The target is the putative peroxiredoxin bcp from Desulfurella.

Target sequence: MDVNDKVENVIGQSIGYVVNLNDFKGKKNIVLYFYPKDNTPGCTRQAMDFNAHLGAFEALDTVVIGVSIDSIDSHKKFIENYGLKFPLISDSDKQLVSSFDVVKADSKRGSAKRTTFLIDKNLTIRYIWRNVKVANHTQEVLNKIKELKL

Starting binder sequence: QHIPTEEELRELMRLIRRRFRRAGVRSPEIRRFFRWLERQIERMGGDISFDDLIEVIEEEDEQPIDVGIRALDIIDEFERRMRRRRRQ

Predicted structure:
């Protein structure tokens, strides 16, 4: 998946429901971010930063969706522990990490590299942050949405 | 990325210890964190960048998560301070 690719028919299992990116077409931009593992300092910090800024994303007609290869049960605990108010997709079969080309090369688990895709209302990838540094990343994403006038 | 000098690394470690104590992190947790961190630094060998240090802490899953997050916040602020210091 590269900039200008369409992400049509991307479907992922969340807690008690299925996330289908097509449901946002014409309605919301999507911040689809991949992270290595629930309940680690980096991933927790990143999730909490996004969570704290959901109001700012909403003001930009944008939803945040997280993806990791962790189980549904792991995501449920992660959401409960930190009060996360956005969906987490369980990519336990690694289909999304493979199709988005974000598998961490040295990972025995097949965990995702920390990578963020900015997807517009036409389901087109407009920007990609690869090898994300968690510090200031949420603000970088917000600034990019504004810069691109999505 | 910038590689901290030995002096900068020592300054950072003292800062993290001080901030952990102020936040009420218990002494056994502080000792365990630094023992673990020193091992990671030894295993990496040589010139360790701020990015390398951050990455090893971000992926740690054997320590209390709040300890790891506090360390990451401190390192981010310290790195910004060092960048400002060098521009002067």

All structures and outcomes here are computed predictions rather than measurements.

## Candidate 1

D76W replaces the binder's Asp76, which forms a salt bridge from helix 4 to the target's Arg45. It yields a binder predicted to be about equivalent to the starting design, which remains the running best. Trp76 rests against the target's Arg45 and Ala135, while the binder's Leu72 loses contact with Arg45. The new packing may simply offset what is lost.

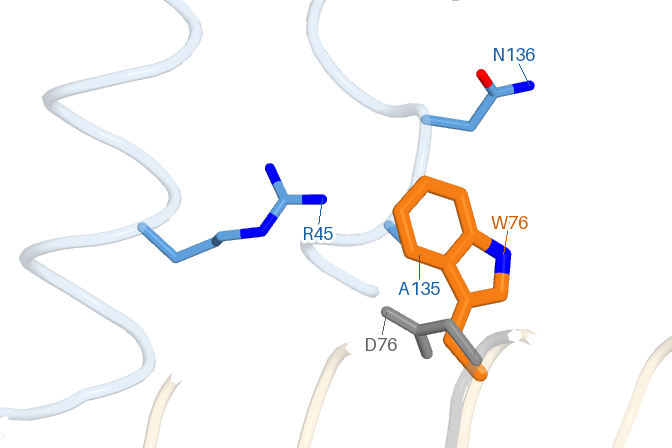
D76W beside the target's Arg45, Ala135 and Asn136, with the old side chain gray, the new one orange and target residues blue. Each close-up shows one of several predicted models, with close polar atoms joined by dashes; a bond that most other predictions lack is treated as absent in the text.

## Candidate 2

E59Y/I65L/I69F/L72R alters Glu59, paired with the target's Lys104, and three helix 4 residues that together cover the target's Asn39, Pro41, Thr44 and Arg45. With these substitutions, predicted recognition deteriorates sharply. No reliable binding arrangement emerges. Placing an arginine near the target's Arg45 may cause repulsion, though any of the substitutions could contribute.

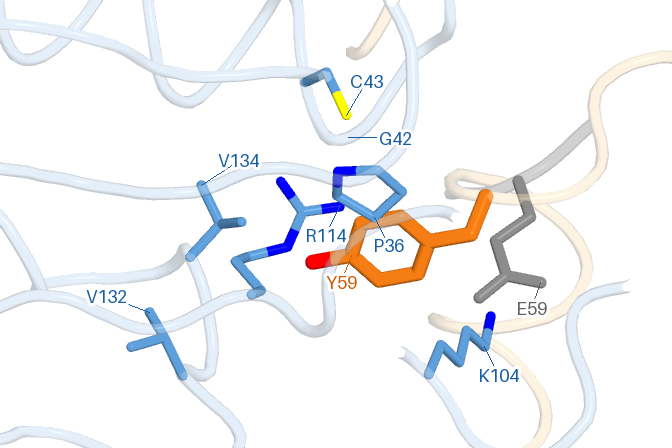
E59Y, overlaid on the earlier pose, near the target's Lys104 and Arg114.

## Candidate 3

I69V shortens the binder's Ile69, which lies against the target's Pro41 and Thr44. The variant is predicted to bind less strongly than the running best, and its placement is uncertain. Valine keeps the branched, nonpolar character but has one carbon fewer, suggesting that this patch needs isoleucine's full reach.

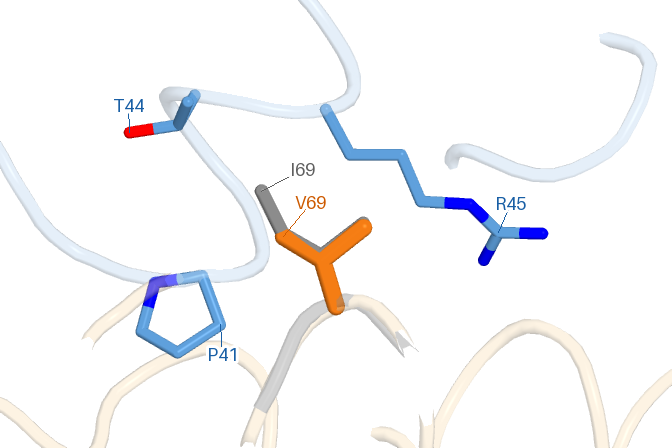
I69V beside the target's Pro41, Thr44 and Arg45.

## Candidate 4

In E58S/L72V/D76Y, the outgoing Glu58 lies on the target's Gly42, bonds to it backbone to backbone and pairs with the target's Arg114. Leu72 and Asp76 both meet the target's Arg45, and Leu72 also its Pro41. The variant loses predicted affinity and has no dependable docking. Both salt bridges are removed, and the shorter side chains at 58 and 72 may leave gaps.

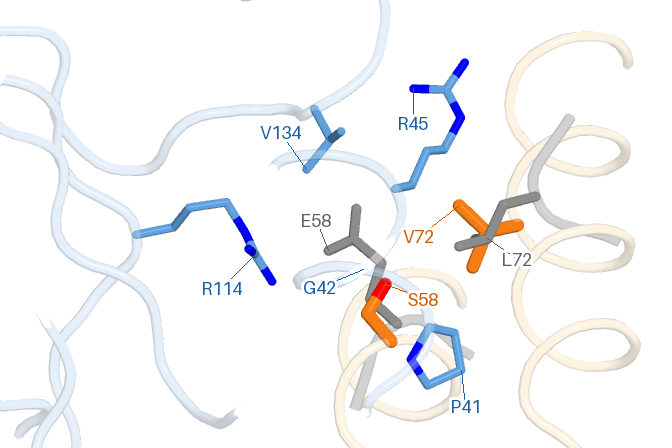
E58S and L72V near the target's Pro41, Gly42, Arg45 and Arg114.

## Candidate 5

E55V/E58Y/E59Y/I65V changes Glu55, which has no lasting contact, the binder's partners for the target's Arg114 and Lys104, and Ile65, which touches the target's Asn39 and Thr44. The computed verdict on binding is much worse, with no trustworthy complex. Stripping acids from helix 3 probably suits this basic surface poorly, but the substitutions cannot be judged individually.

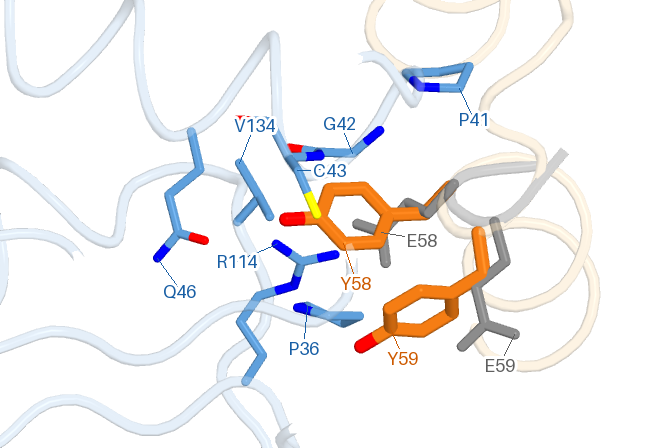
E58Y and E59Y, overlaid on the earlier pose, near the target's Gly42, Arg114 and Val134.

## Candidate 6

I69D puts an acid in place of the isoleucine covering the target's Pro41 and Thr44. The result is a far looser predicted binder, without a settled position on the target. Burying a charge against a proline ring is likely costly, even with the target's Arg45 nearby. As with valine, nonpolar bulk is also lost.

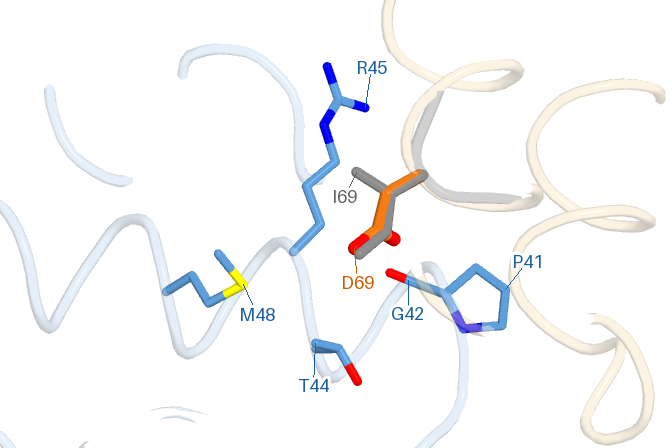
I69D, overlaid on the earlier pose, near the target's Pro41, Thr44 and Arg45.

## Candidate 7

Q1E/E58L/E59V changes the binder's first residue, which has no stable contact, and the glutamates facing the target's Arg114 and Lys104. Recognition is expected to deteriorate greatly, and the model cannot place the binder with confidence. Leucine and valine offer neither charge nor side-chain hydrogen bonds, which may matter on this polar surface.

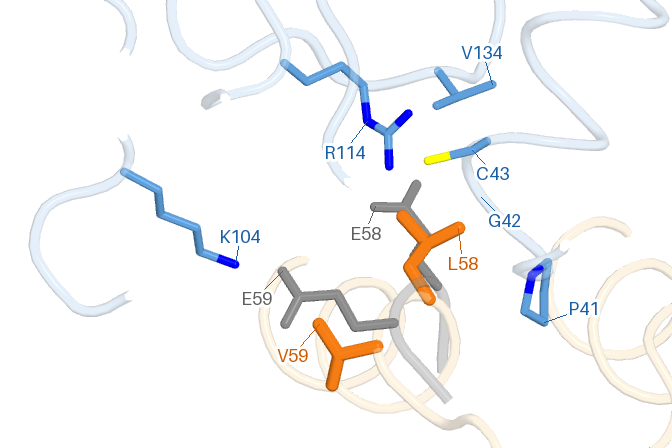
E58L and E59V, overlaid on the earlier pose, near the target's Gly42, Lys104 and Arg114.

## Candidate 8

E58A/I65L/G68A alters Glu58, at the target's Gly42 and Arg114, Ile65, at its Asn39 and Thr44, and Gly68, which only grazes its Pro41. Modelled binding is far weaker than for the running best, and the docking is unresolved. Alanine cannot reach far from position 58, while an added methyl at 68 might crowd the proline.

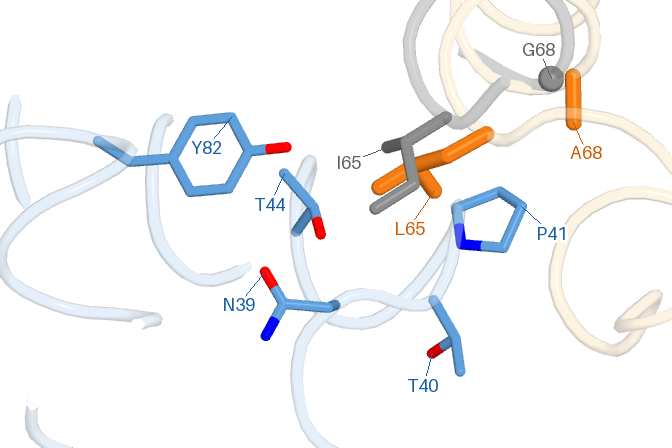
I65L and G68A near the target's Asn39, Pro41 and Thr44.

## Candidate 9

E7R reverses the charge of the binder's Glu7, a helix 1 residue with no persistent target contact. The variant roughly keeps its predicted affinity, and the running best stands. Arg7 finds no partner either, so this position appears to lie outside the interface.

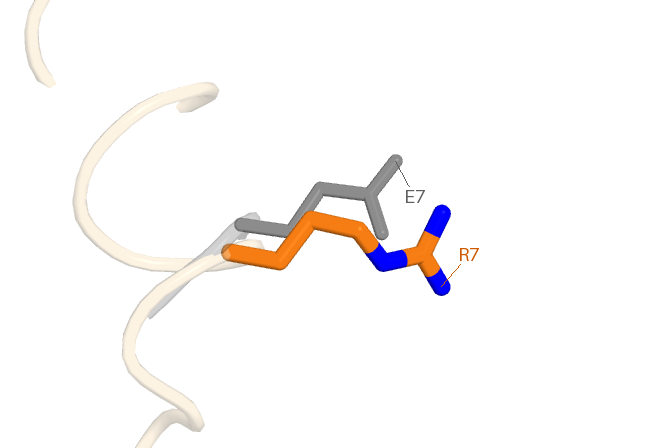
E7R, with no target residue close enough to draw.

## Candidate 10

I57V/L72I/D73F/D76Q changes Ile57, which brushes the target's Pro41, Leu72, which rests on its Pro41 and Arg45, and both aspartates paired with that arginine. Predicted binding is greatly worsened, and no convincing complex forms. The target's Arg45 is left without either acidic partner, a plausible cause, although the altered packing could also count.

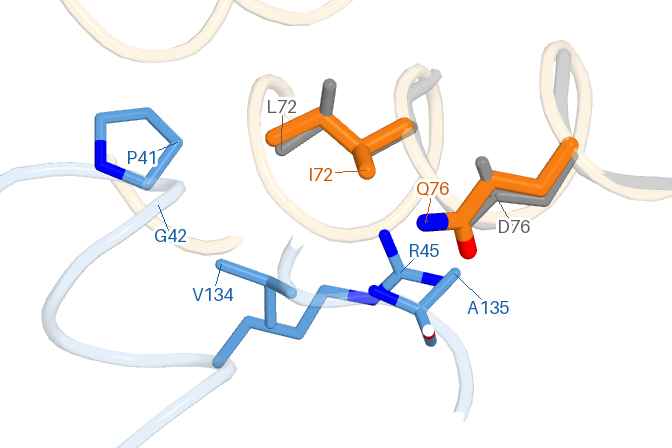
L72I and D76Q, overlaid on the earlier pose, near the target's Pro41, Arg45 and Ala135.

## Candidate 11

I57K/E60L/D61Y replaces Ile57 and Glu60, both in slight contact with the target's Pro41, and the loop residue Asp61, which pairs with the target's Lys37. This yields a much looser predicted binder whose position is unclear. Removing acids and adding a lysine makes the binder more positive, which probably disfavors approach to the target's basic residues.

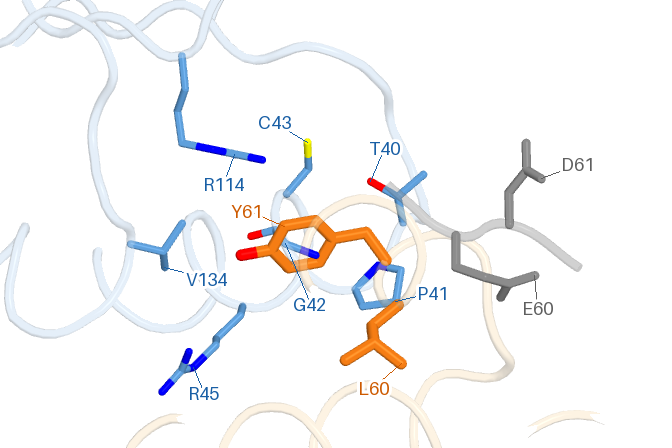
D61Y and E60L, overlaid on the earlier pose, near the target's Thr40, Pro41 and Gly42.

## Candidate 12

E58Q/E60G/D61E/D76W changes Glu58, at the target's Gly42 and Arg114, Glu60, which skims its Thr40 and Pro41, and the aspartates paired with its Lys37 and Arg45. Predicted recognition improves greatly, and all these substitutions enter the new running best.

Gln58 keeps the Gly42 contacts, lies against the target's Val134, and adds hydrogen bonds involving the target's Thr40 and the backbone of its Val132 and Val134. Unlike glutamate, its amide can donate hydrogen bonds to backbone carbonyls. The longer Glu61 both pairs with and lies along Lys37, Gly60 stays peripheral, and Trp76 covers the target's Ala135 and Asn136.

Elsewhere, the binder's Glu59 switches from Lys104 to Arg114, its Ile54 meets the target's Lys133, and its Leu72 leaves Arg45. D76W was neutral alone, so the gain probably depends on the other substitutions, though none is isolated.

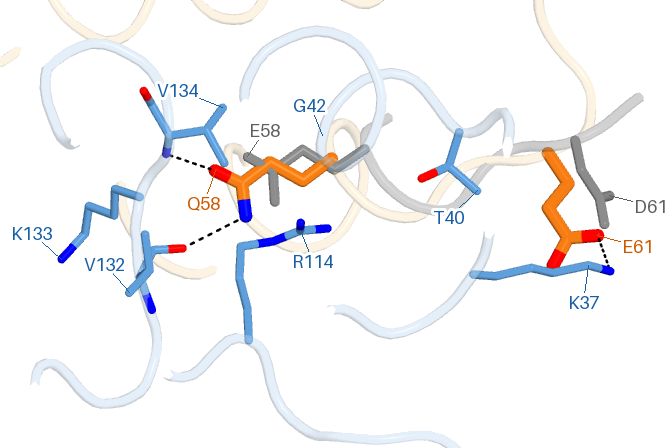
E58Q and D61E among the target's Lys37, Thr40, Gly42, Val132 and Val134.

## Candidate 13

I48T/Q58G/E59G/E61T changes Ile48, a loop residue without regular contact, along with Gln58 and the glutamates now paired with the target's Arg114 and Lys37. The variant is predicted to bind far less strongly than the running best. Gly58 retains only the backbone bond to the target's Gly42, Gly59 and Thr61 merely brush its Thr40, and Thr48 stays uninvolved. Backbone contact alone seems insufficient, and adjacent glycines may also loosen helix 3.

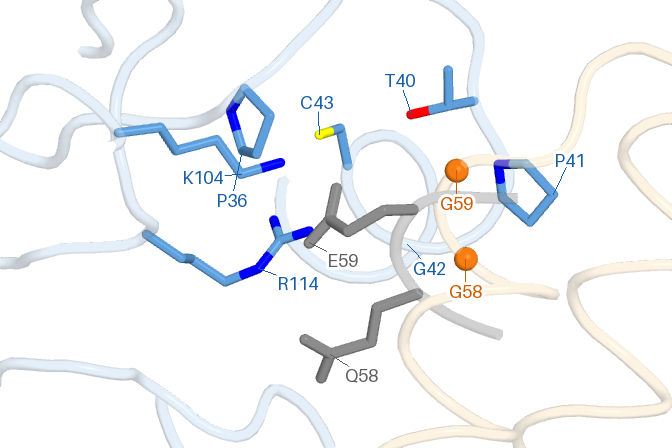
Q58G and E59G near the target's Thr40, Gly42, Lys104 and Arg114.

## Candidate 14

I65V, on its own this time, trims the helix 4 isoleucine touching the target's Asn39 and Thr44. The variant gains predicted affinity and becomes the running best. Val65 keeps both contacts and adds the target's Thr40. The binder's Trp76 gains the target's Arg45 and Val134, while its Gln58 gives up the bonds to Thr40 and Val132 and its Ile54 leaves Lys133. The smaller side chain may let helix 4 settle more snugly. Candidate 5 also carried I65V, a reminder that a group's outcome need not apply to each member.

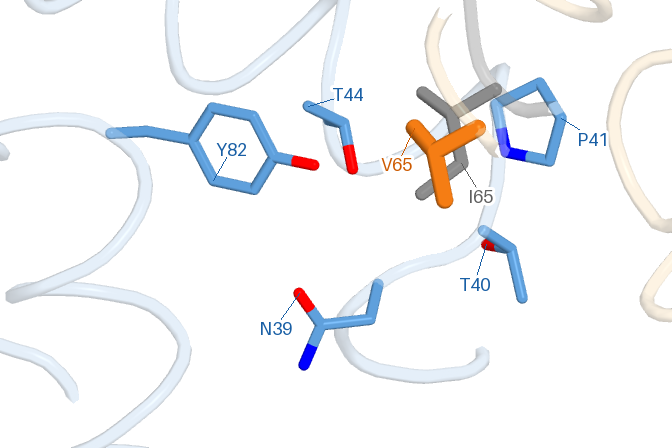
I65V beside the target's Asn39, Thr40 and Thr44.

## Candidate 15

R26K/G60D/R80E changes Arg26 and Arg80, neither in sustained contact with the target, and Gly60, which grazes the target's Pro41. Computed binding improves, and all three are carried into the running best. Asp60 only lightly touches the target's Thr40 and Pro41, and Lys26 and Glu80 find no partners, so contacts do not explain the gain. A more negative binder may better complement this basic site.

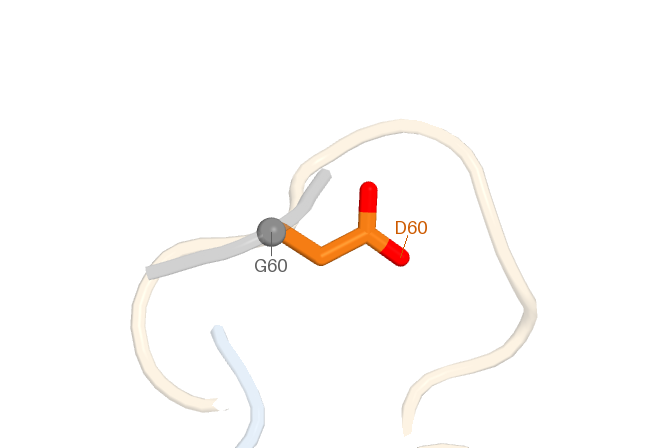
G60D, with no target residue close enough to draw.

## Candidate 16

D47N neutralizes the binder's Asp47, a loop residue with no consistent target contact. It yields a predicted binder about equal to the running best and is not kept. Asn47 is likewise unengaged. As with E7R, a charge change outside the interface seems to matter little, which tempers any explanation based on net charge.

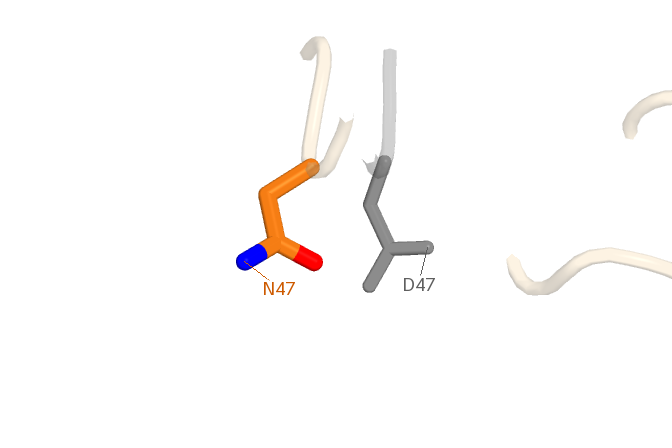
D47N, with no target residue close enough to draw.

## Candidate 17

D51Q/E61D/I69D/W76I changes Asp51, paired with the target's Lys133, Glu61, lying along its Lys37, Ile69, on its Pro41, Thr44 and Arg45, and Trp76, on its Arg45, Val134 and Ala135. Predicted recognition falls steeply, leaving no credible pose. I69D was very damaging alone in the starting design and may be enough to explain this.

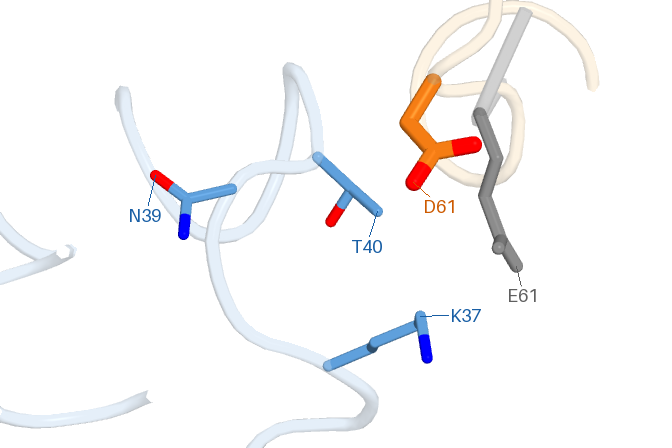
E61D, overlaid on the earlier pose, near the target's Lys37, Asn39 and Thr40.

## Candidate 18

Q58R/E59D/E61Q/D73V replaces Gln58, on the target's Gly42, Glu59, again paired with its Lys104, Glu61, against its Lys37, and Asp73, paired with its Arg45. The variant is expected to bind far more weakly than the running best, and its docking is doubtful. Arg58 would bring positive charge toward the target's Arg114, while Val73 removes the remaining acidic partner of Arg45.

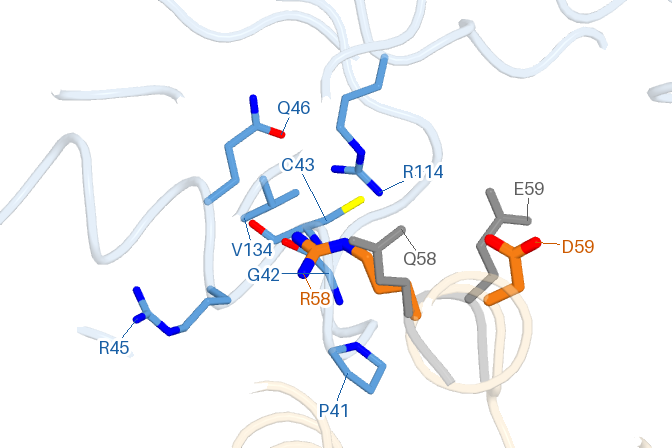
Q58R and E59D, overlaid on the earlier pose, near the target's Gly42, Arg114 and Val134.

## Candidate 19

D51E/Q58Y/D60S/I69N changes Asp51, at the target's Lys133, Gln58, at its Gly42, the peripheral Asp60, and Ile69, at its Pro41, Thr44 and Arg45. The variant loses much of its predicted affinity and cannot be placed reliably. Asparagine probably suits the nonpolar contact at 69 poorly, and tyrosine may be too bulky at 58.

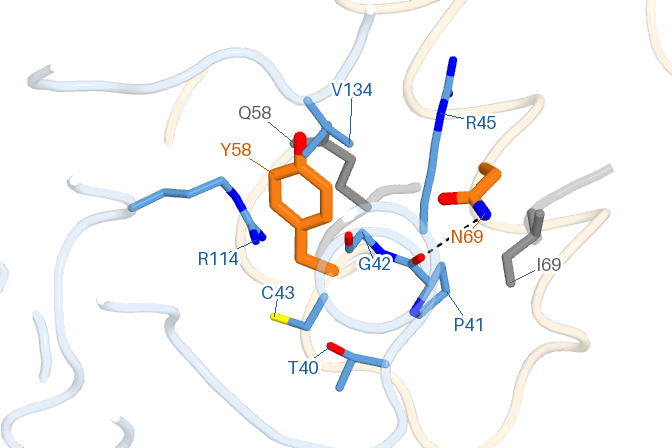
Q58Y and I69N near the target's Pro41, Gly42, Arg45 and Arg114.

## What the target wants

The best design is candidate 15, which carries R26K/E58Q/E60D/D61E/I65V/D76W/R80E relative to the start. It has a confidently modelled interface and far better predicted binding than the starting design.

Final binder sequence: QHIPTEEELRELMRLIRRRFRRAGVKSPEIRRFFRWLERQIERMGGDISFDDLIEVIQEDEEQPVDVGIRALDIIWEFEERMRRRRRQ

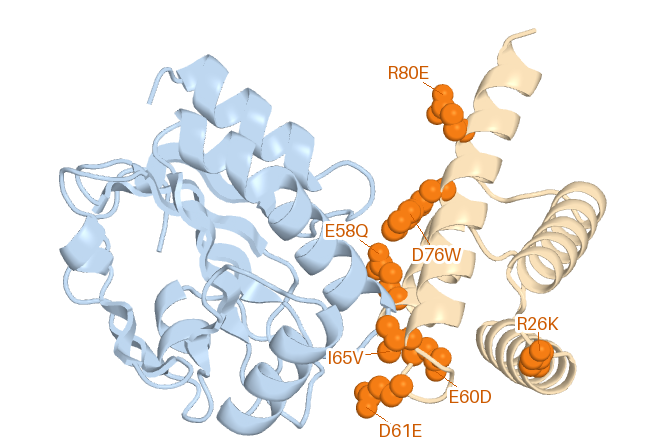
The final complex, with the target pale blue, the binder pale orange and side chains that differ from the start as orange spheres.

The predictions favor a nonpolar face on the binder's helix 4, fitted to the target's stretch from Thr40 to Arg45. Single substitutions give the clearest evidence: isoleucine is preferred to valine or aspartate at 69, whereas the smaller valine is preferred at 65. The binder's Leu72 covers the target's Pro41, and its Trp76 spreads over the target's Arg45, Val134 and Ala135, although tryptophan brought no gain alone.

On helix 3, the predictions favor glutamine at 58, lying against the target's Gly42 and bonded to it through the backbone. Around this center they favor acids facing the target's basic residues: the binder's Asp51 at Lys133, Glu59 at Lys104, Glu61 along Lys37 and Asp73 at Arg45. These preferences are less certain, since they come from grouped substitutions.

The predictions argue against shrinking position 69 or making it polar, against very small, hydrophobic, aromatic or basic side chains at 58, and against removing several interface acids at once without new contacts to compensate.